# A nanobody against a tryptophan loop of Hemicentin-2

A tryptophan stands on a loop of Hemicentin-2 from Caerostris darwini, and the starting nanobody surrounds it with side chains. Next to it lies a face of aromatic and charged strand residues, covered by the binder's CDR3 loop. Every structure and outcome here reflects a computer model's reading of the interface, and none comes from an experiment.

Target sequence (possibly one domain of the protein): MHFSVAVLSEIFLEAMVDTSAKMPCSVLQKTDDNVEFIFWYKNDGVNALYTLDARSRPLGEASHVRNETYGDRVKFYVTATQPYLQLDSLRADDSGAYFCRVDYQWSATELTKVNLIVIGKFFM

Starting nanobody: QVQLVESGGGLVQAGGSLRLSCAASRRTDSISEMAWFRQAPGKEREFVAKIRLRDGSTTYGDSVKGRFTISRDNAEYLVYLQMDSLKPEDTAVYYCAARDPPILNPRIPVAKYWGQGTQVTVSS

Predicted starting complex, target first:
Amino acid sequence: MHFSVAVLSEIFLEAMVDTSAKMPCSVLQKTDDNVEFIFWYKNDGVNALYTLDARSRPLGEASHVRNETYGDRVKFYVTATQPYLQLDSLRADDSGAYFCRVDYQWSATELTKVNLIVIGKFFM
Amino acid sequence: QVQLVESGGGLVQAGGSLRLSCAASRRTDSISEMAWFRQAPGKEREFVAKIRLRDGSTTYGDSVKGRFTISRDNAEYLVYLQMDSLKPEDTAVYYCAARDPPILNPRIPVAKYWGQGTQVTVSS
Repeated sequence: MHFSVAVLSEIFLEAMVDTSAKMPCSVLQKTDDNVEFIFWYKNDGVNALYTLDARSRPLGEASHVRNETYGDRVKFYVTATQPYLQLDSLRADDSGAYFCRVDYQWSATELTKVNLIVIGKFFM
Repeated sequence: QVQLVESGGGLVQAGGSLRLSCAASRRTDSISEMAWFRQAPGKEREFVAKIRLRDGSTTYGDSVKGRFTISRDNAEYLVYLQMDSLKPEDTAVYYCAARDPPILNPRIPVAKYWGQGTQVTVSS
């Protein structure tokens, strides 16, 4: 049995500077299993920009921890029909690959990749 | 790295009992929980029971409460599933599973280990 990370989907988004992006994350209902953690990280970064801790709790009651660099610009809407991370007040250096890693209690870890390109208002 | 080996499966008449065993291939102080799952042909995997190794606390699936008991050997390398009052609908391949504690590194998956399964057949 394999315990490797499986890339569930890869998504490409474009958004304008000073607007918002909604970056989806596939969070699957698993038979007789539960989400334990969800991590968001950017590019090859070793620290998460967002952590959701759902250990021993329903997703709607999970603990949310944000990286201070992003602060209030980032919010994860995990109970939406399609879960997503919203990043507000976009800057050019927000461009990059964003990964949503979903750790289940027993099932294999799953990964959503979102490629975000932030377009400046001066590039026409 | 850790291999799990199930044993004790077989053919038994309804109303009878079986005891399944799960042995880890080596001593591992890192394993935090062990569990039994089962899967009948054409059905999804079903949670049966789990035990937290630190304190011995147990959790059971609704379909087996009161009939099955998960326990561990004092040596910490063996986990048992005592199955009493067996029914034909308990017929399945039974899998032992184990997992490490959660890791707060967003790039390293939590290790999970699965055995090869042992067949249990309950005849009427």

Numbering runs sequentially along each chain, without an antibody scheme. Each round makes its substitutions in the binder, starting from the best design so far, and is compared with that design.

## The tryptophan loop and the neighbouring strands

What does p.Lys112Ser do, given that this CDR3 lysine packs against target Trp106 and hydrogen-bonds to the backbone of target Tyr104 and Ser107? Predicted affinity is much lower. No reliable binding pose emerges, probably because serine is too short to reach those backbone groups.

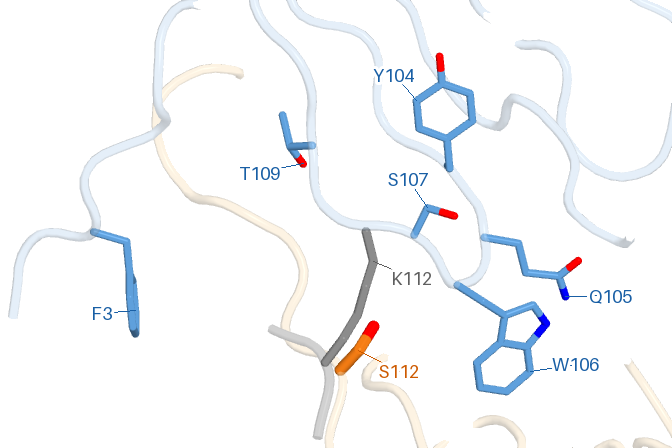
The site of p.Lys112Ser beside target Tyr104, Trp106 and Ser107, with the old side chain gray, the new one orange and target residues blue. Each close-up shows one of several predicted models, with close polar atoms joined by dashes; the discussion ignores those that don't recur across predictions.

How does p.Arg107Pro + p.Val110Thr fare, when CDR3 Arg107 lies against target Tyr41, Asp44 and Val46 and bonds to the Asn43 backbone, while Val110 grazes target Asp103? Predicted affinity is about the same. Both new residues make only glancing contact. Binder Pro109 picks up target Arg101, while other CDR3 contacts with Phe37, Phe39 and Arg101 disappear. The arginine's contacts appear dispensable here.

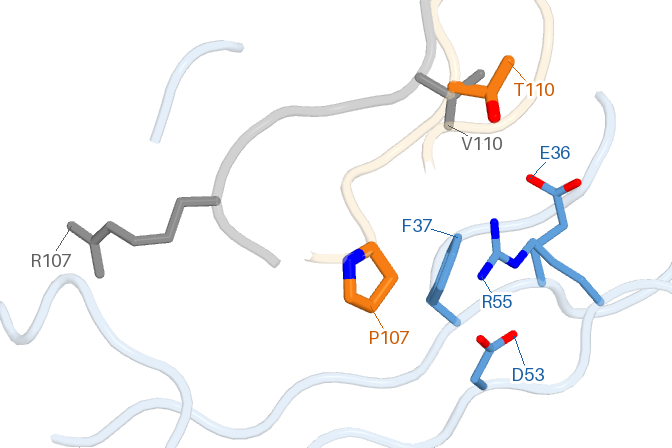
The sites of p.Arg107Pro + p.Val110Thr, with the old binder laid onto the new pose and target Glu36, Phe37, Asp53 and Arg55 drawn.

Consider p.Glu33Leu + p.Pro106Gln. CDR1 Glu33 bonds to target Gln105 and touches Trp106, while CDR3 Pro106 rests on target Phe39, Tyr41, Asn47 and Ala48 and bonds through its backbone to Arg101. What follows? Predicted affinity hardly moves. Leu33 keeps only the tryptophan contact and Gln106 only the backbone bond, which needs no particular side chain. A new contact between binder Pro109 and target Thr109 may offset some lost packing.

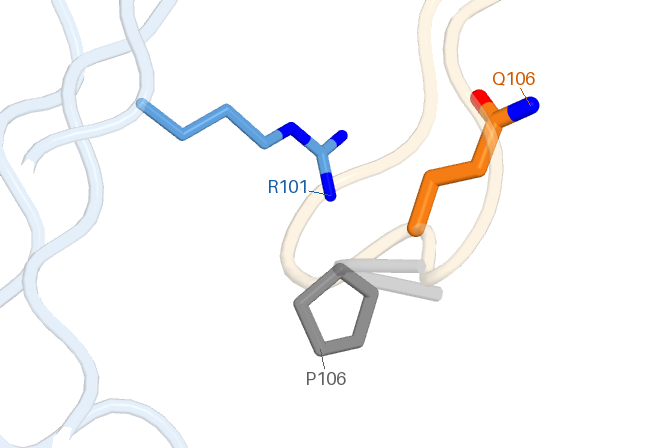
The site of p.Pro106Gln near target Arg101, with the old binder laid onto the new pose.

## The walls of the tryptophan pocket

CDR1 Ala35 sits against target Trp106, so what comes of p.Ala35Phe? The result is a large predicted loss. The model cannot place the binder with confidence, and the added ring plausibly takes up space the tryptophan needs.

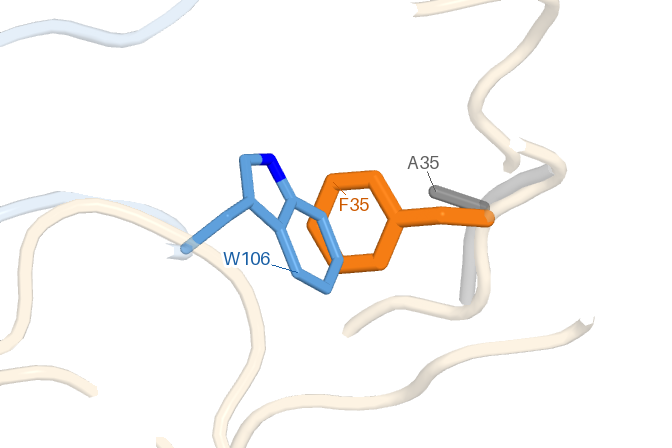
The site of p.Ala35Phe beside target Trp106, with the variant laid onto the earlier design's pose.

What about p.Ile108Tyr + p.Lys112Tyr, replacing a CDR3 isoleucine whose backbone bonds to target Arg101 along with the lysine that holds the tryptophan loop? Predicted affinity decreases sharply, and the pose becomes uncertain. Removing the lysine could explain this, as in the serine round, so the effect of Tyr108 is unknown.

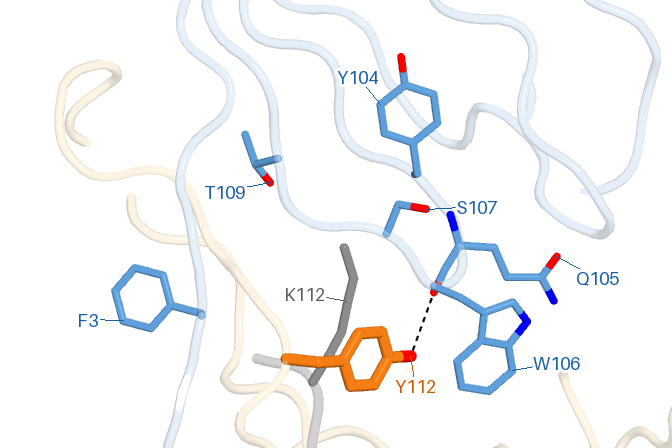
The site of p.Lys112Tyr near target Tyr104, Trp106 and Ser107.

Ala97, at the base of CDR3, also touches target Trp106. How does p.Ala97Phe compare? Predicted affinity is lower, with no dependable pose. As at position 35, a small side chain probably leaves room that phenylalanine would fill.

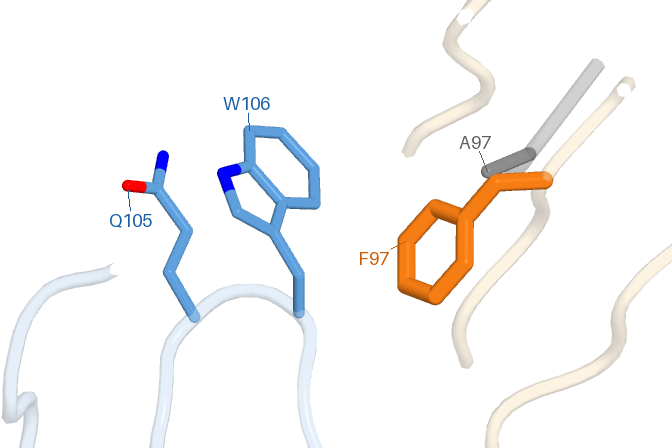
The site of p.Ala97Phe near target Gln105 and Trp106.

What happens with p.Met34Gln, at a CDR1 residue that only brushes target Trp106? Predicted affinity is essentially unchanged. Glutamine brushes the ring just as lightly, suggesting that this side chain contributes little to the pocket.

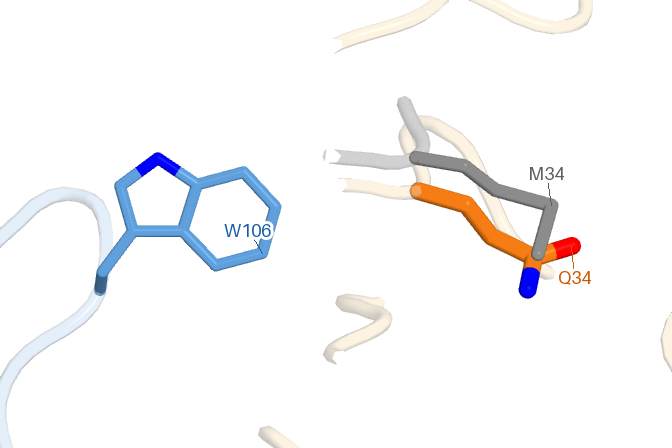
The site of p.Met34Gln near target Trp106.

And p.Ala35Ser + p.Pro102Tyr, which changes both the alanine against target Trp106 and a CDR3 proline against target Phe37? Predicted affinity is far lower, and no convincing pose is found. A hydroxyl may suit the pocket poorly, or losing proline may reshape CDR3, but the pair cannot be separated.

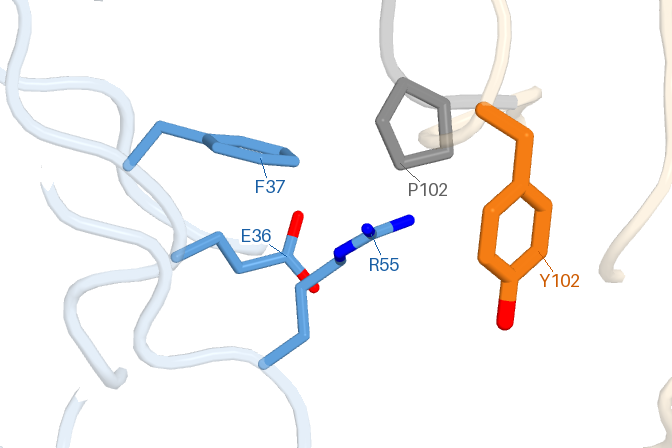
The site of p.Pro102Tyr near target Glu36, Phe37 and Arg55.

## CDR3 and CDR2 across the site

CDR3 Pro109 leans on target Val5. What does p.Pro109Phe bring? Predicted affinity increases, and this becomes the best design so far. Phe109 packs against target Arg101 and Thr109, where an aromatic face is likely a good partner for arginine's flat, charged end. Binder Pro102 adds contact with target Arg55 and Leu104 with Phe39, although Pro106 leaves Asn47.

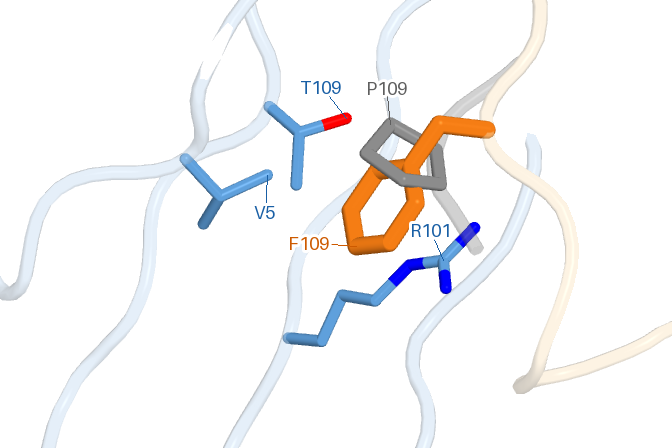
The site of p.Pro109Phe with target Val5, Arg101 and Thr109.

With Phe109 carried forward, how does p.Lys50Gln + p.Tyr113His do, where CDR2 Lys50 lies against target Trp106 and CDR3 Tyr113 skims target Met1? This is a predicted loss. Gln50 hydrogen-bonds to target Gln105 and Trp106, binder Glu33 gains a bond to Gln105, and His113 has no stable contact. The extra bonds may not repay the lost packing, though either substitution could be responsible.

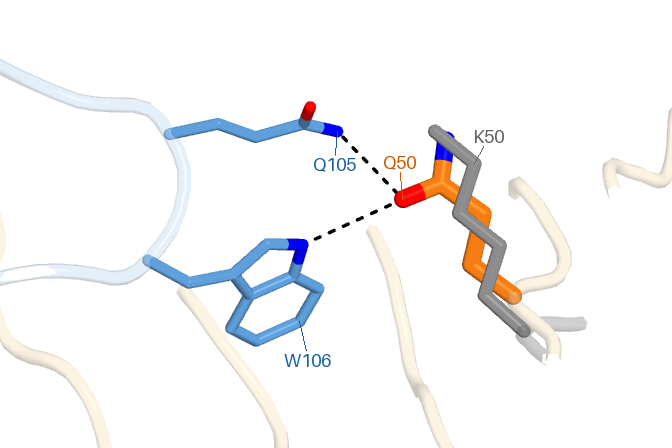
The site of p.Lys50Gln beside target Gln105 and Trp106.

Lys112 now packs on target Gln105 as well as Trp106, and still bonds to the loop's backbone. What is the effect of p.Lys112Met? Predicted affinity decreases greatly, leaving no trustworthy pose. Methionine has similar reach but lacks the charged amino group, so length alone seems insufficient. Serine and tyrosine lack that group too.

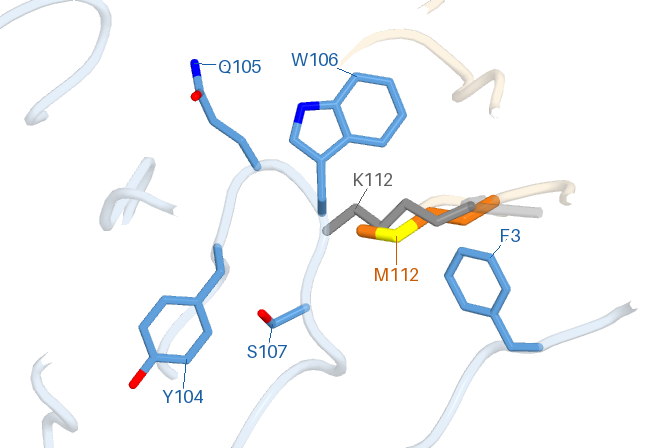
The site of p.Lys112Met near target Tyr104, Gln105, Trp106 and Ser107.

CDR3 Arg99 forms a salt bridge with target Glu36, bonds to the Gln105 backbone and packs on Gln105 and Trp106, while Leu104 covers target Phe37 and Phe39. Where does p.Arg99Val + p.Leu104Asn lead? To a large predicted loss, without a settled pose. Valine cannot form the salt bridge and asparagine is a polar partner for aromatic rings, so either may contribute.

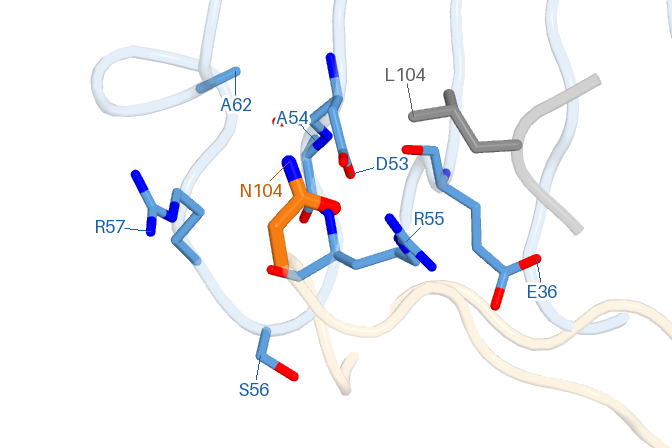
The site of p.Leu104Asn near target Glu36, Asp53 and Arg55, with the variant laid onto the earlier design's pose.

What of p.Arg99Trp + p.Lys112Met, which replaces both the arginine paired with target Glu36 and the lysine bonded to the tryptophan loop? Predicted affinity is much lower, and the binder's placement is again uncertain. Met112 alone already causes a large predicted loss, so little can be inferred about Trp99.

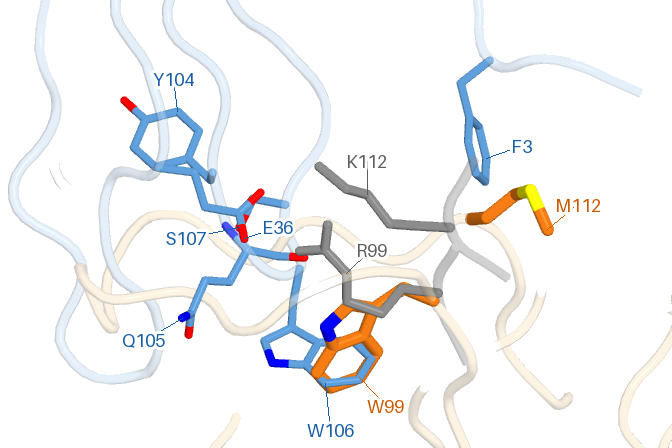
The sites of p.Arg99Trp + p.Lys112Met near target Glu36, Gln105 and Trp106, with the variant laid onto the earlier design's pose.

## The rim of the interface

CDR2 Arg52 has no lasting target contact, and CDR3 Ala111 just grazes target Phe3. What does p.Arg52Ser + p.Ala111Lys change? Predicted affinity is higher, and both substitutions are kept. Neither new residue steadily touches the target, but binder Leu104 gains target Asp53, and Pro106 packs on and forms a backbone bond with Tyr41. The effect may be indirect, through the seating of CDR3.

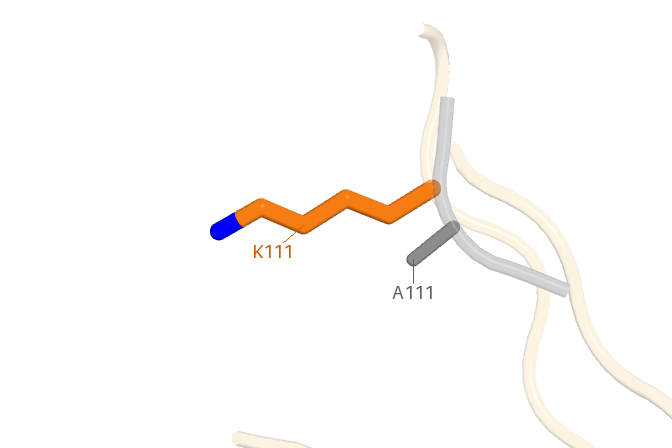
The site of p.Ala111Lys, with no target residue close enough to draw.

How does p.Phe109Pro + p.Lys111Ala turn out, replacing the ring against target Arg101 and Thr109 and a lysine with no steady partner? Predicted affinity decreases markedly. Pro109 returns to target Val5 and Ala111 stays out of contact. Binder Leu104 loses Phe39 and Asp53, and Pro106 its bond to Tyr41, though Asn105 gains a backbone bond to Arg101. This fits the value of Phe109 seen earlier, and suggests that Ser52 cannot sustain the predicted gains alone.

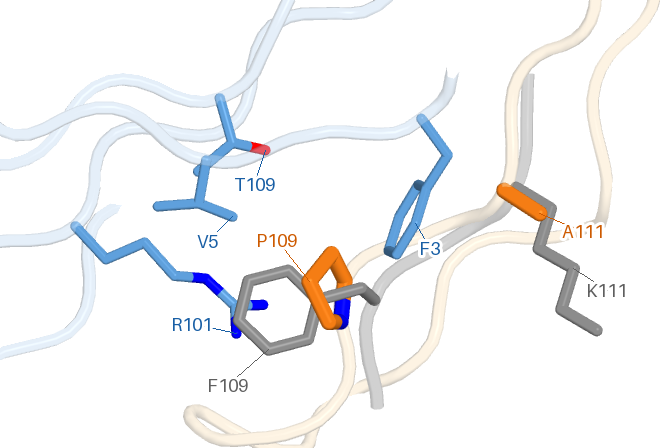
The sites of p.Phe109Pro + p.Lys111Ala with target Phe3, Val5, Arg101 and Thr109.

In CDR3, Asn105 lightly touches target Phe39 and Arg101, and Val110 has no regular contact. What comes of p.Asn105Asp + p.Val110Thr? A large predicted gain makes this the best design so far. Asp105 touches the same residues just as lightly and Thr110 has no steady partner, so the contacts do not explain the result. Attraction between aspartate and target Arg101 is possible, but neither substitution is tested alone.

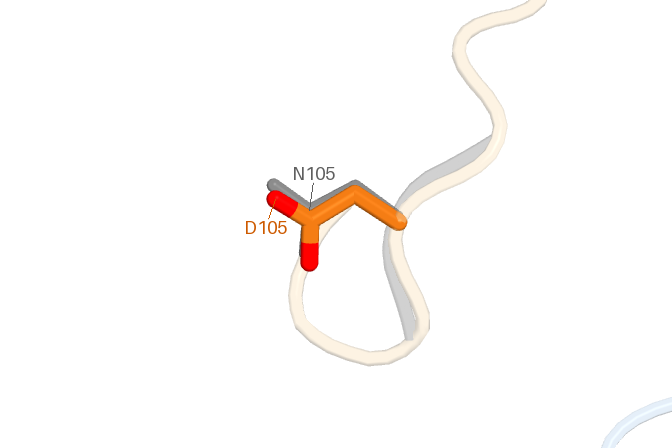
The site of p.Asn105Asp, with no target residue close enough to draw.

## What the target asks of a binder

The best design overall carries p.Arg52Ser + p.Asn105Asp + p.Pro109Phe + p.Val110Thr + p.Ala111Lys. Its modelled interface is confident, and its predicted affinity is far higher than the starting nanobody's.

Final nanobody: QVQLVESGGGLVQAGGSLRLSCAASRRTDSISEMAWFRQAPGKEREFVAKISLRDGSTTYGDSVKGRFTISRDNAEYLVYLQMDSLKPEDTAVYYCAARDPPILDPRIFTKKYWGQGTQVTVSS

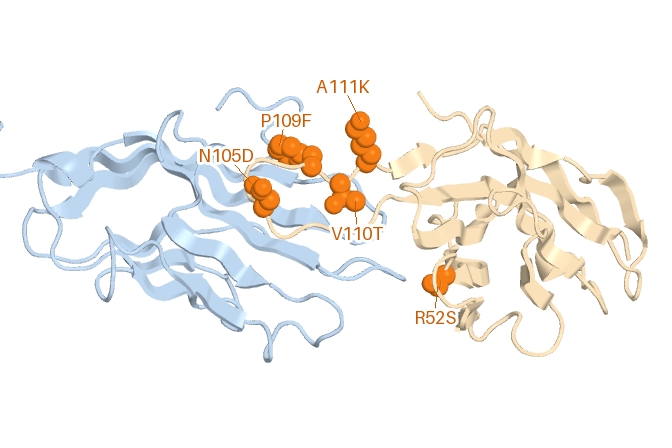
The whole final complex, with the target pale blue, the binder pale orange and side chains that differ from the start as orange spheres.

The predictions favor an open pocket for target Trp106, lined by small binder Ala35 and Ala97 and by the framework aromatics Phe37 and Trp114. They favor lysine at binder position 112, bonding to the loop's backbone. Binder Arg99, paired with target Glu36, also looks worth keeping, although it is only changed alongside other residues.

On the strands, the predictions favor phenylalanine at binder position 109 against target Arg101 and Thr109. Nonpolar Pro102 and Leu104 cover the target's aromatic patch, with support only from paired substitutions. At the binder's rim, Ser52 with Lys111 and Asp105 with Thr110 are favored as pairs, while positions 33, 34, 106 and 107 tolerate the changes tried. The changes to avoid, by these predictions, are bulky rings at positions 35 and 97, loss of the charged tip at 112, and a return to proline at 109.